# Designing a minibinder against a PRD domain-containing protein

The target was a PRD domain-containing protein, possibly a single domain of it, and the binder was an 89-residue miniprotein.

Target sequence: MPQIQFCMIEDDLDPEVVTAQTIEIINRWLTDHQITQNDVQKAMLLSHVKAMVERAKTREKLPEVDPSLFDELSEQSLMLARKTVQLFNSLPMEEAYLLAVHYEVAIAN

Starting binder: SGLRLYKILKRAFVWLVRRGDPELIVHSVIMFIIYAKNMIIRELNVSQEIKDMLDDIEEKLRNFHVNDMEKLEKLDRMMSKAIKKIENQ

Predicted starting complex, target first:
Amino acid sequence: MPQIQFCMIEDDLDPEVVTAQTIEIINRWLTDHQITQNDVQKAMLLSHVKAMVERAKTREKLPEVDPSLFDELSEQSLMLARKTVQLFNSLPMEEAYLLAVHYEVAIAN
Amino acid sequence: SGLRLYKILKRAFVWLVRRGDPELIVHSVIMFIIYAKNMIIRELNVSQEIKDMLDDIEEKLRNFHVNDMEKLEKLDRMMSKAIKKIENQ
Repeated sequence: MPQIQFCMIEDDLDPEVVTAQTIEIINRWLTDHQITQNDVQKAMLLSHVKAMVERAKTREKLPEVDPSLFDELSEQSLMLARKTVQLFNSLPMEEAYLLAVHYEVAIAN
Repeated sequence: SGLRLYKILKRAFVWLVRRGDPELIVHSVIMFIIYAKNMIIRELNVSQEIKDMLDDIEEKLRNFHVNDMEKLEKLDRMMSKAIKKIENQ
């Protein structure tokens, strides 16, 4: 599968289109790892990804996050979250921590 | 587990509010806490007392305003108490 990177600012990408593309990519990863989401989890992830894509375009920064708050998240959850953030050239890796909660919940299903 | 997630999210919630983080981020964490409560109820056979505690916490979280430090401290204590009761059940 070719490597995808969204350059939201440089390429003037439409946030709504990129949100849909990001969710499609995530769904393929979840299927590959035999992870399913229920409808509530899907809606929460979509809302988070939409806000994250908007930040990738506006350069709005999240406040600094204390990584120790997320020490108990699984390595798989963090790996999936980091892969998601890495789809964007303009997002700091701090975005991965709250995003990883979405994966942690799905893995627990 | 729902309880493990509830504990993580409680800590994150309190920390984010104390830092004055954006209301949108705090709201997202609140939604996850409510989700984790439902996981606890589904996964564990909690007493009606514990279920009532968790439901009361949910109501207060849904009405929470990020500038209300008195309610933050009360919610922190309520969630900690509920966690202890679940662990001792």

The target site combined helical residues, including Met44, His48, Leu69, Leu98 and Val101, with loop residues such as Pro63, Glu64 and Glu72. The binder faced it with helices 1 and 2.

All structures and outcomes here came from computation, not measurement. Each candidate was made from, and compared with, the incumbent, the best design so far. Mutated residues always belong to the binder, and their contact partners to the target.

## 1. F32V+M39Y

On helix 2, Phe32 rested against the target's Met44, Val101 and His102, while Met39 grazed Val105 and Ala108. The pair was predicted to be harmful. No reliable bound structure emerged; valine may have underfilled the ring's space, but the mutations' effects could not be separated.

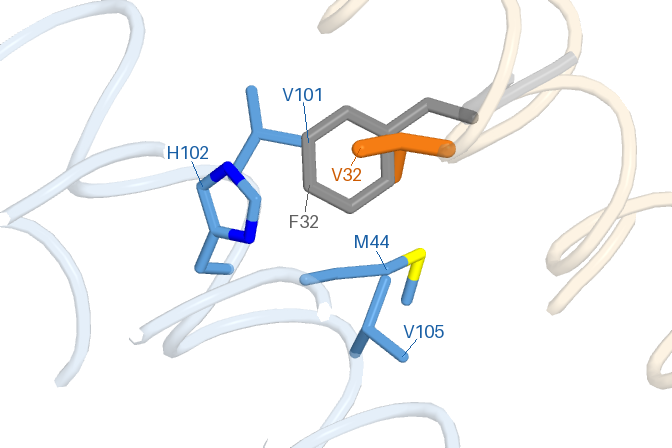
F32V near target Met44, Val101 and His102, with the old side chain gray, the new one orange and target residues blue. Each close-up shows one of several predicted models, with close polar atoms joined by dashes; a bond that most other predictions lack is treated as absent in the text.

## 2. L5Y+R19M

On helix 1, Leu5 lightly touched target Val101 and Val105, and Arg19 hydrogen-bonded to the Glu64 backbone. Predicted binding was reduced. The binder's placement was uncertain, though methionine's inability to donate that hydrogen bond may have mattered.

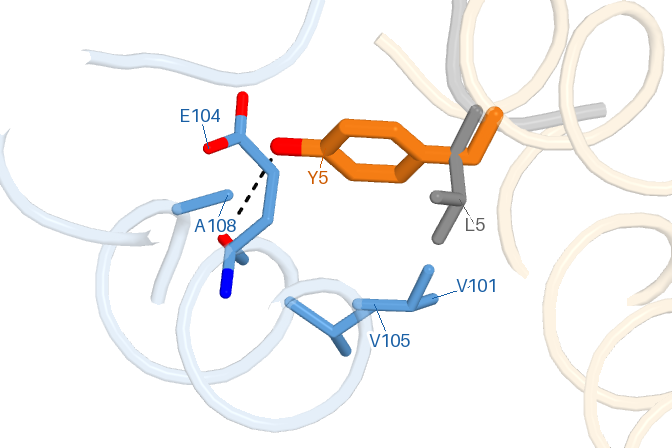
L5Y beside target Val101, Glu104, Val105 and Ala108.

## 3. I8F+Y35Q

Ile8, on helix 1, lay against target Glu72. Tyr35, on helix 2, hydrogen-bonded to Asn38 and Gln41 and touched Val105. These mutations were expected to help, and the candidate became the incumbent.

Phe8 reached the target's Phe70, Leu73 and Val101, while Gln35 kept the bond to Gln41. Elsewhere, binder Arg11 gained a salt bridge to Glu72. Burying a ring among nonpolar residues plausibly contributed, although neither mutation was tested alone.

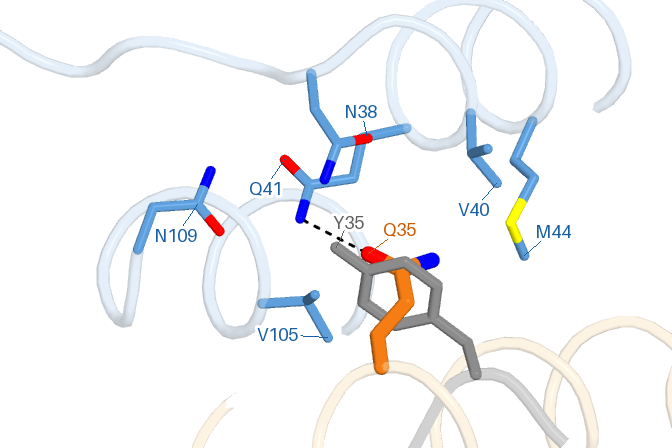
Y35Q with target Asn38, Gln41 and Val105.

## 4. K10H+W15F

On helix 1, Lys10 had no lasting partner, while Trp15 covered target Asp66 and Leu69. The combination was expected to hurt. His10 also found no steady partner, and Phe15 kept only Leu69. Losing Asp66 may have cost something here, as might histidine's weaker preference for helices.

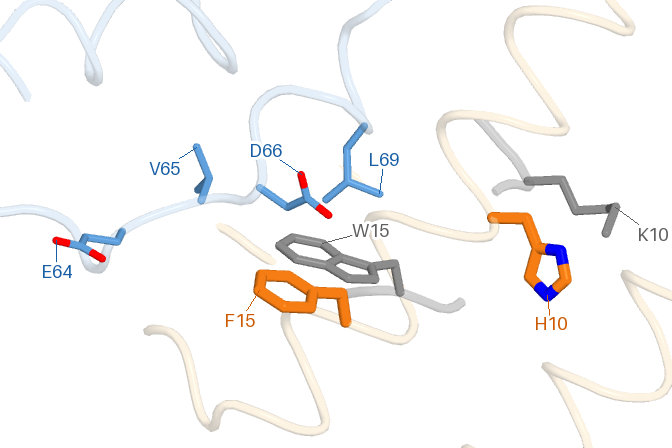
K10H+W15F with target Glu64, Val65, Asp66 and Leu69.

## 5. R19H+F32T

Arg19 bonded to the target's Glu64 backbone, and Phe32 sat among Met44, Val101, His102 and Val105. Predicted binding was greatly reduced. His19 held no steady contact, and Thr32 reached only Val101. Both replacements were probably too short to maintain their parts of the interface.

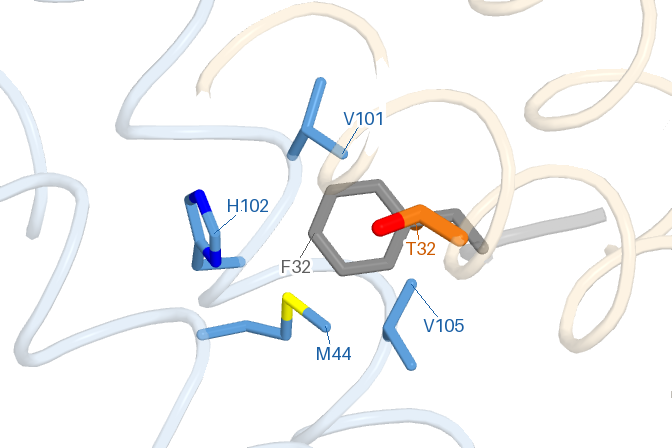
F32T facing target Met44, Val101, His102 and Val105.

## 6. F8L+F32R

Phe8 contacted target Phe70, Leu73 and Val101, and Phe32 occupied the adjoining patch around Met44. Replacing both was predicted to be very harmful. The complex could not be modelled confidently, but arginine's charge likely suited this largely nonpolar surface poorly.

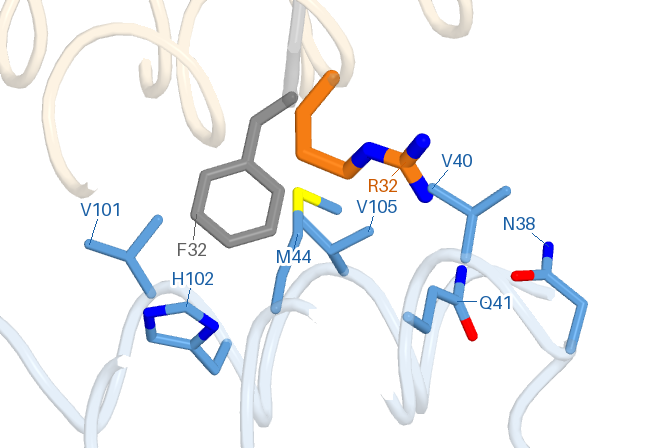
F32R among target Gln41, Met44, Val101 and His102.

## 7. W15Y+Q35Y

Trp15 leaned on target Asp66 and Leu69, while Gln35 hydrogen-bonded to Gln41. The changes were expected to hurt badly. With no dependable structure, contacts could not explain why. Restoring the starting Tyr35 was not necessarily responsible, since position 15 changed too.

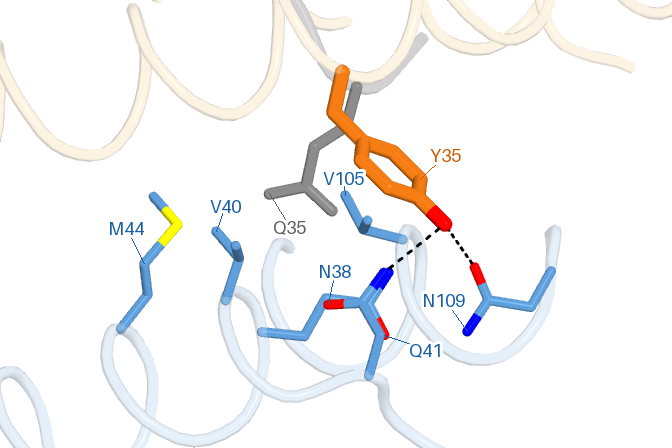
Q35Y alongside target Asn38, Gln41 and Val105.

## 8. F32M+E43K

Phe32 spanned the target patch from Met44 to Val105; farther along helix 2, Glu43 skimmed Ala108. This candidate had reduced predicted binding. Met32 retained Met44, Val101 and His102 but lost Val105, while Lys43 hydrogen-bonded to the backbones of Ala108 and Asn109. Flexible methionine seemed an incomplete substitute for the ring, even alongside those new bonds.

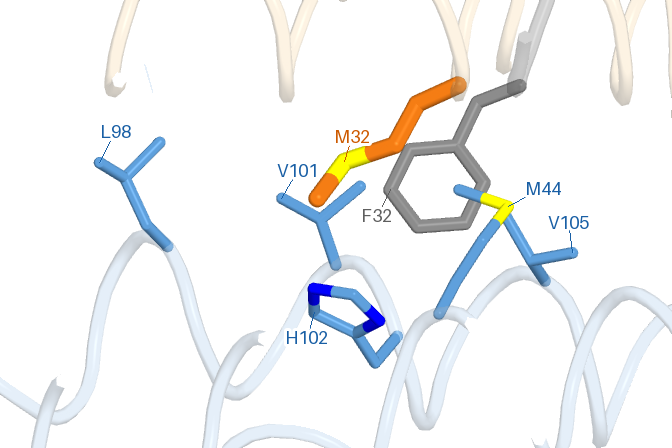
F32M with target Met44, Val101, His102 and Val105.

## 9. F8K+I25F

Phe8 nestled against target Phe70, Leu73 and Val101, and Ile25, on helix 2, touched Leu98. Together the mutations were predicted to be strongly harmful.

Lys8 left the nonpolar patch for a salt bridge with Glu72, while Phe25 added Leu62 and Val65. The binder's Arg4 and Arg11 lost their salt bridges to Glu104 and Glu72, respectively. Lysine apparently displaced an existing charge pair while giving up hydrophobic packing.

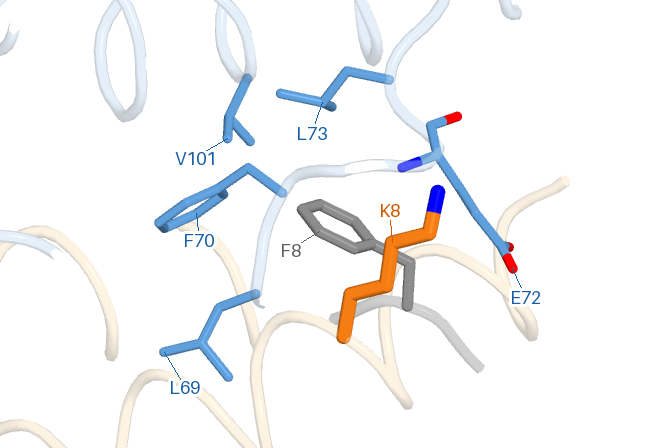
F8K near target Phe70, Glu72, Leu73 and Val101.

## 10. F8L+W15F

Phe8 engaged target Phe70, Leu73 and Val101, and Trp15 met Asp66 and Leu69. Shrinking both was expected to hurt. Leu8 kept only Leu73, and Phe15 only Leu69. Hydrophobicity without sufficient reach may have been inadequate at position 8, though W15F could also have contributed.

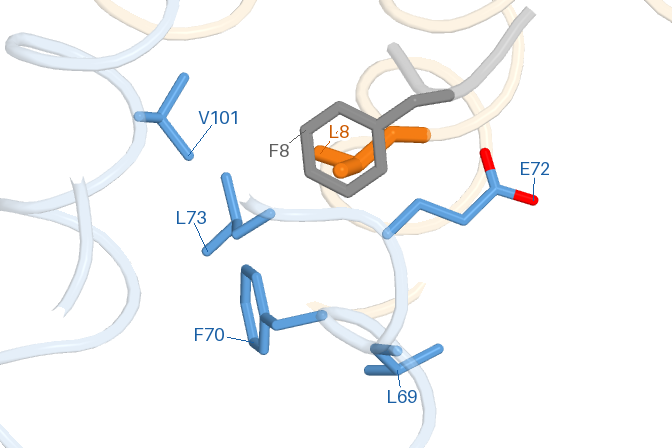
F8L beside target Phe70, Leu73 and Val101.

## 11. F32D+E43V

Phe32 covered target Met44, Val101, His102 and Val105, whereas Glu43 scarcely reached Ala108. Predicted binding was sharply reduced. No trustworthy arrangement resulted; the cost of burying aspartate's charge against nonpolar residues offered a likely explanation.

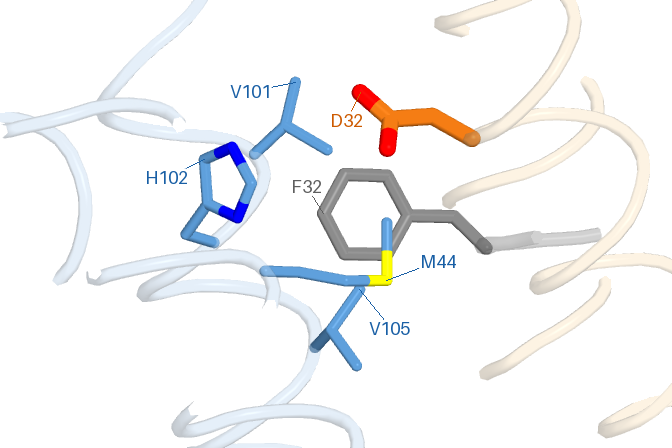
F32D opposite target Met44, Val101, His102 and Val105.

## 12. W15V+L24Y

Trp15 lay over target Asp66 and Leu69, while Leu24, on helix 2, lacked a stable contact. Predicted binding was greatly improved, making this the new incumbent.

Val15 still touched Leu69. Tyr24 settled against the target's His48 and Ala51 and hydrogen-bonded to Arg55. Binder Leu16 also gained Leu98, and binder His27 and Ser28 met Met44. Tyrosine's ring and hydroxyl probably extended the interface, and the smaller valine may have allowed closer seating, but their shares remained unresolved.

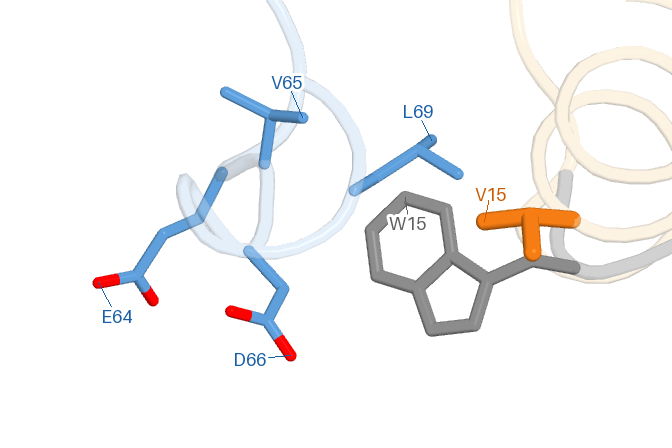
W15V with target Val65, Asp66 and Leu69.

## 13. R19K+Y24P

Arg19 now bonded to the backbones of target Pro63 and Glu64 and pressed against Pro63 and Val65. Tyr24 engaged His48, Ala51 and Arg55. The pair was predicted to be harmful.

Lys19 preserved only the Glu64 bond, and Pro24 had no steady partner. Lysine probably bridged backbone oxygens less well than arginine's branched tip, and proline may also have disturbed helix 2.

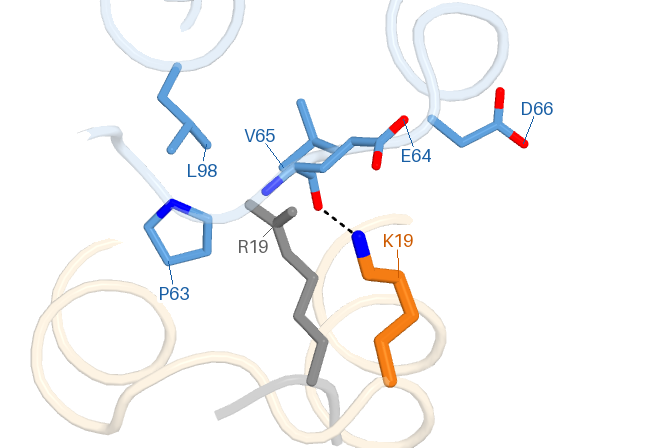
R19K beside target Pro63, Glu64 and Val65.

## 14. R19Y+Y24E

Arg19 held the target's Pro63 and Glu64 backbones, and Tyr24 contacted His48, Ala51 and Arg55. These replacements were expected to hurt severely. Tyr19 touched Glu64 and Val65 without the hydrogen bonds, and Glu24 merely brushed Ala51 and Arg55. An opposite charge near Arg55 apparently could not make up for the lost interactions.

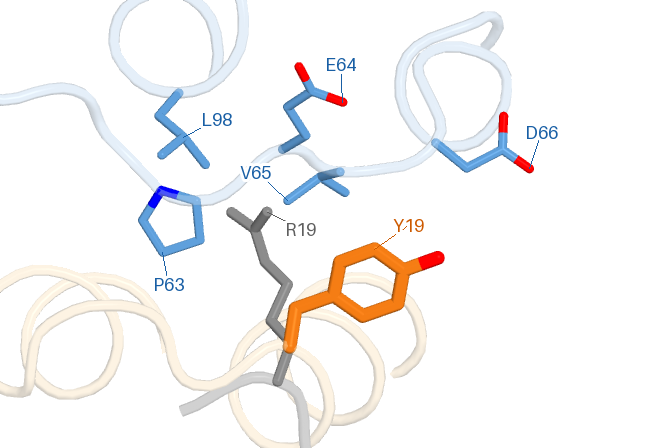
R19Y near target Pro63, Glu64 and Val65.

## 15. R19W+R42I

Arg19 bonded to the same target loop, while Arg42, on helix 2, made marginal contact with Ala108 and Asn109. Predicted binding was much reduced. Trp19 lay along Glu64, Val65 and Asp66, and Ile42 had no persistent contact. Aromatic packing seemed a poor exchange for backbone hydrogen bonds, although removing positive charges near an acidic target may also have mattered.

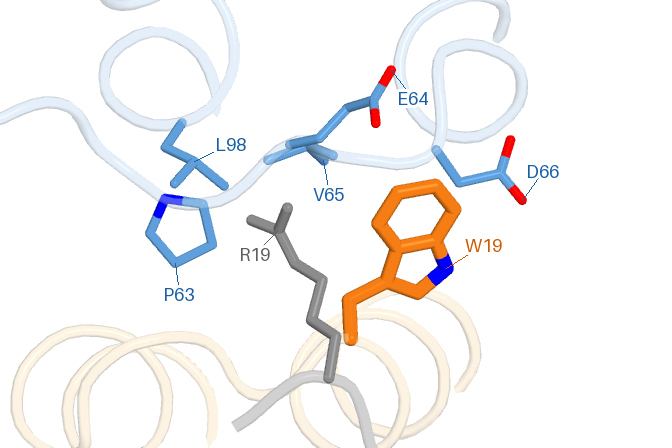
R19W alongside target Glu64, Val65 and Asp66.

## 16. A12L+D21F

Ala12, on helix 1, just reached target Leu69; Asp21, in the loop between the helices, grazed Pro63 and Leu98. Enlarging both was predicted to be helpful, and the candidate replaced the incumbent.

Leu12 contacted the target's Leu69, Phe70, Leu98 and Val101, while Phe21 covered Pro63, Val65 and Leu98. Together they probably filled loosely packed nonpolar space around Leu98.

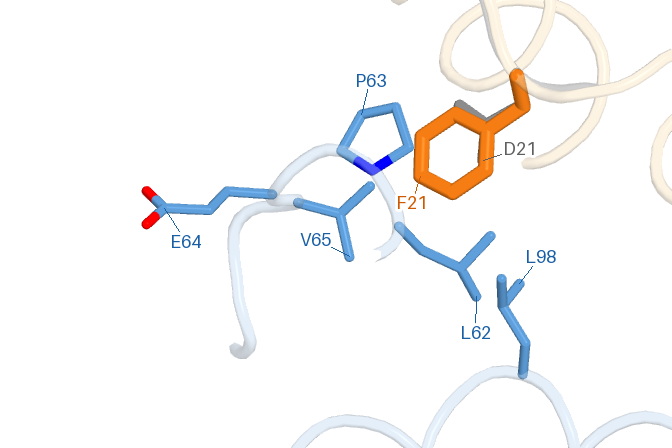
D21F with target Pro63, Val65 and Leu98.

## What the predictions favored

Candidate 16 was the best overall, carrying I8F+A12L+W15V+D21F+L24Y+Y35Q. Its interface was confidently modelled, and predicted binding was greatly improved over the start.

Final binder: SGLRLYKFLKRLFVVLVRRGFPEYIVHSVIMFIIQAKNMIIRELNVSQEIKDMLDDIEEKLRNFHVNDMEKLEKLDRMMSKAIKKIENQ

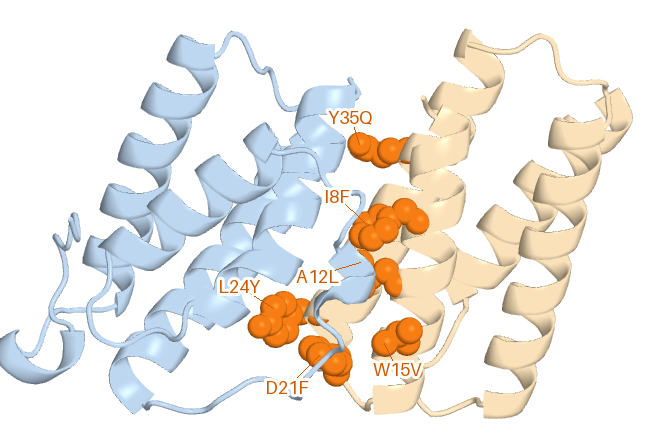
The final complex, with the target pale blue, the binder pale orange and side chains differing from the start as orange spheres.

Because mutations came in pairs, individual preferences remained inferences. The predictions favored a hydrophobic center, with binder Phe8, Leu12 and Phe32 around target Val101, and binder Phe21 beside target Leu98. Position 15 did not require a large ring: valine served when accompanied by Tyr24.

Around that center, they favored well-placed polar groups: binder Arg19 for the target loop's backbone, Tyr24 for target Arg55, and Gln35 for target Asn38 and Gln41. Every candidate replacing Arg19 fared worse, although it was not among the final model's steady contacts. Binder Arg4 and Arg11 both paired with target Glu72 in that model.

The predictions disfavored smaller or charged side chains at binder positions 8 and 32, aromatic replacements at 19, and proline or glutamate at 24. They also argued against adding a salt bridge or hydrogen bond at the expense of central packing.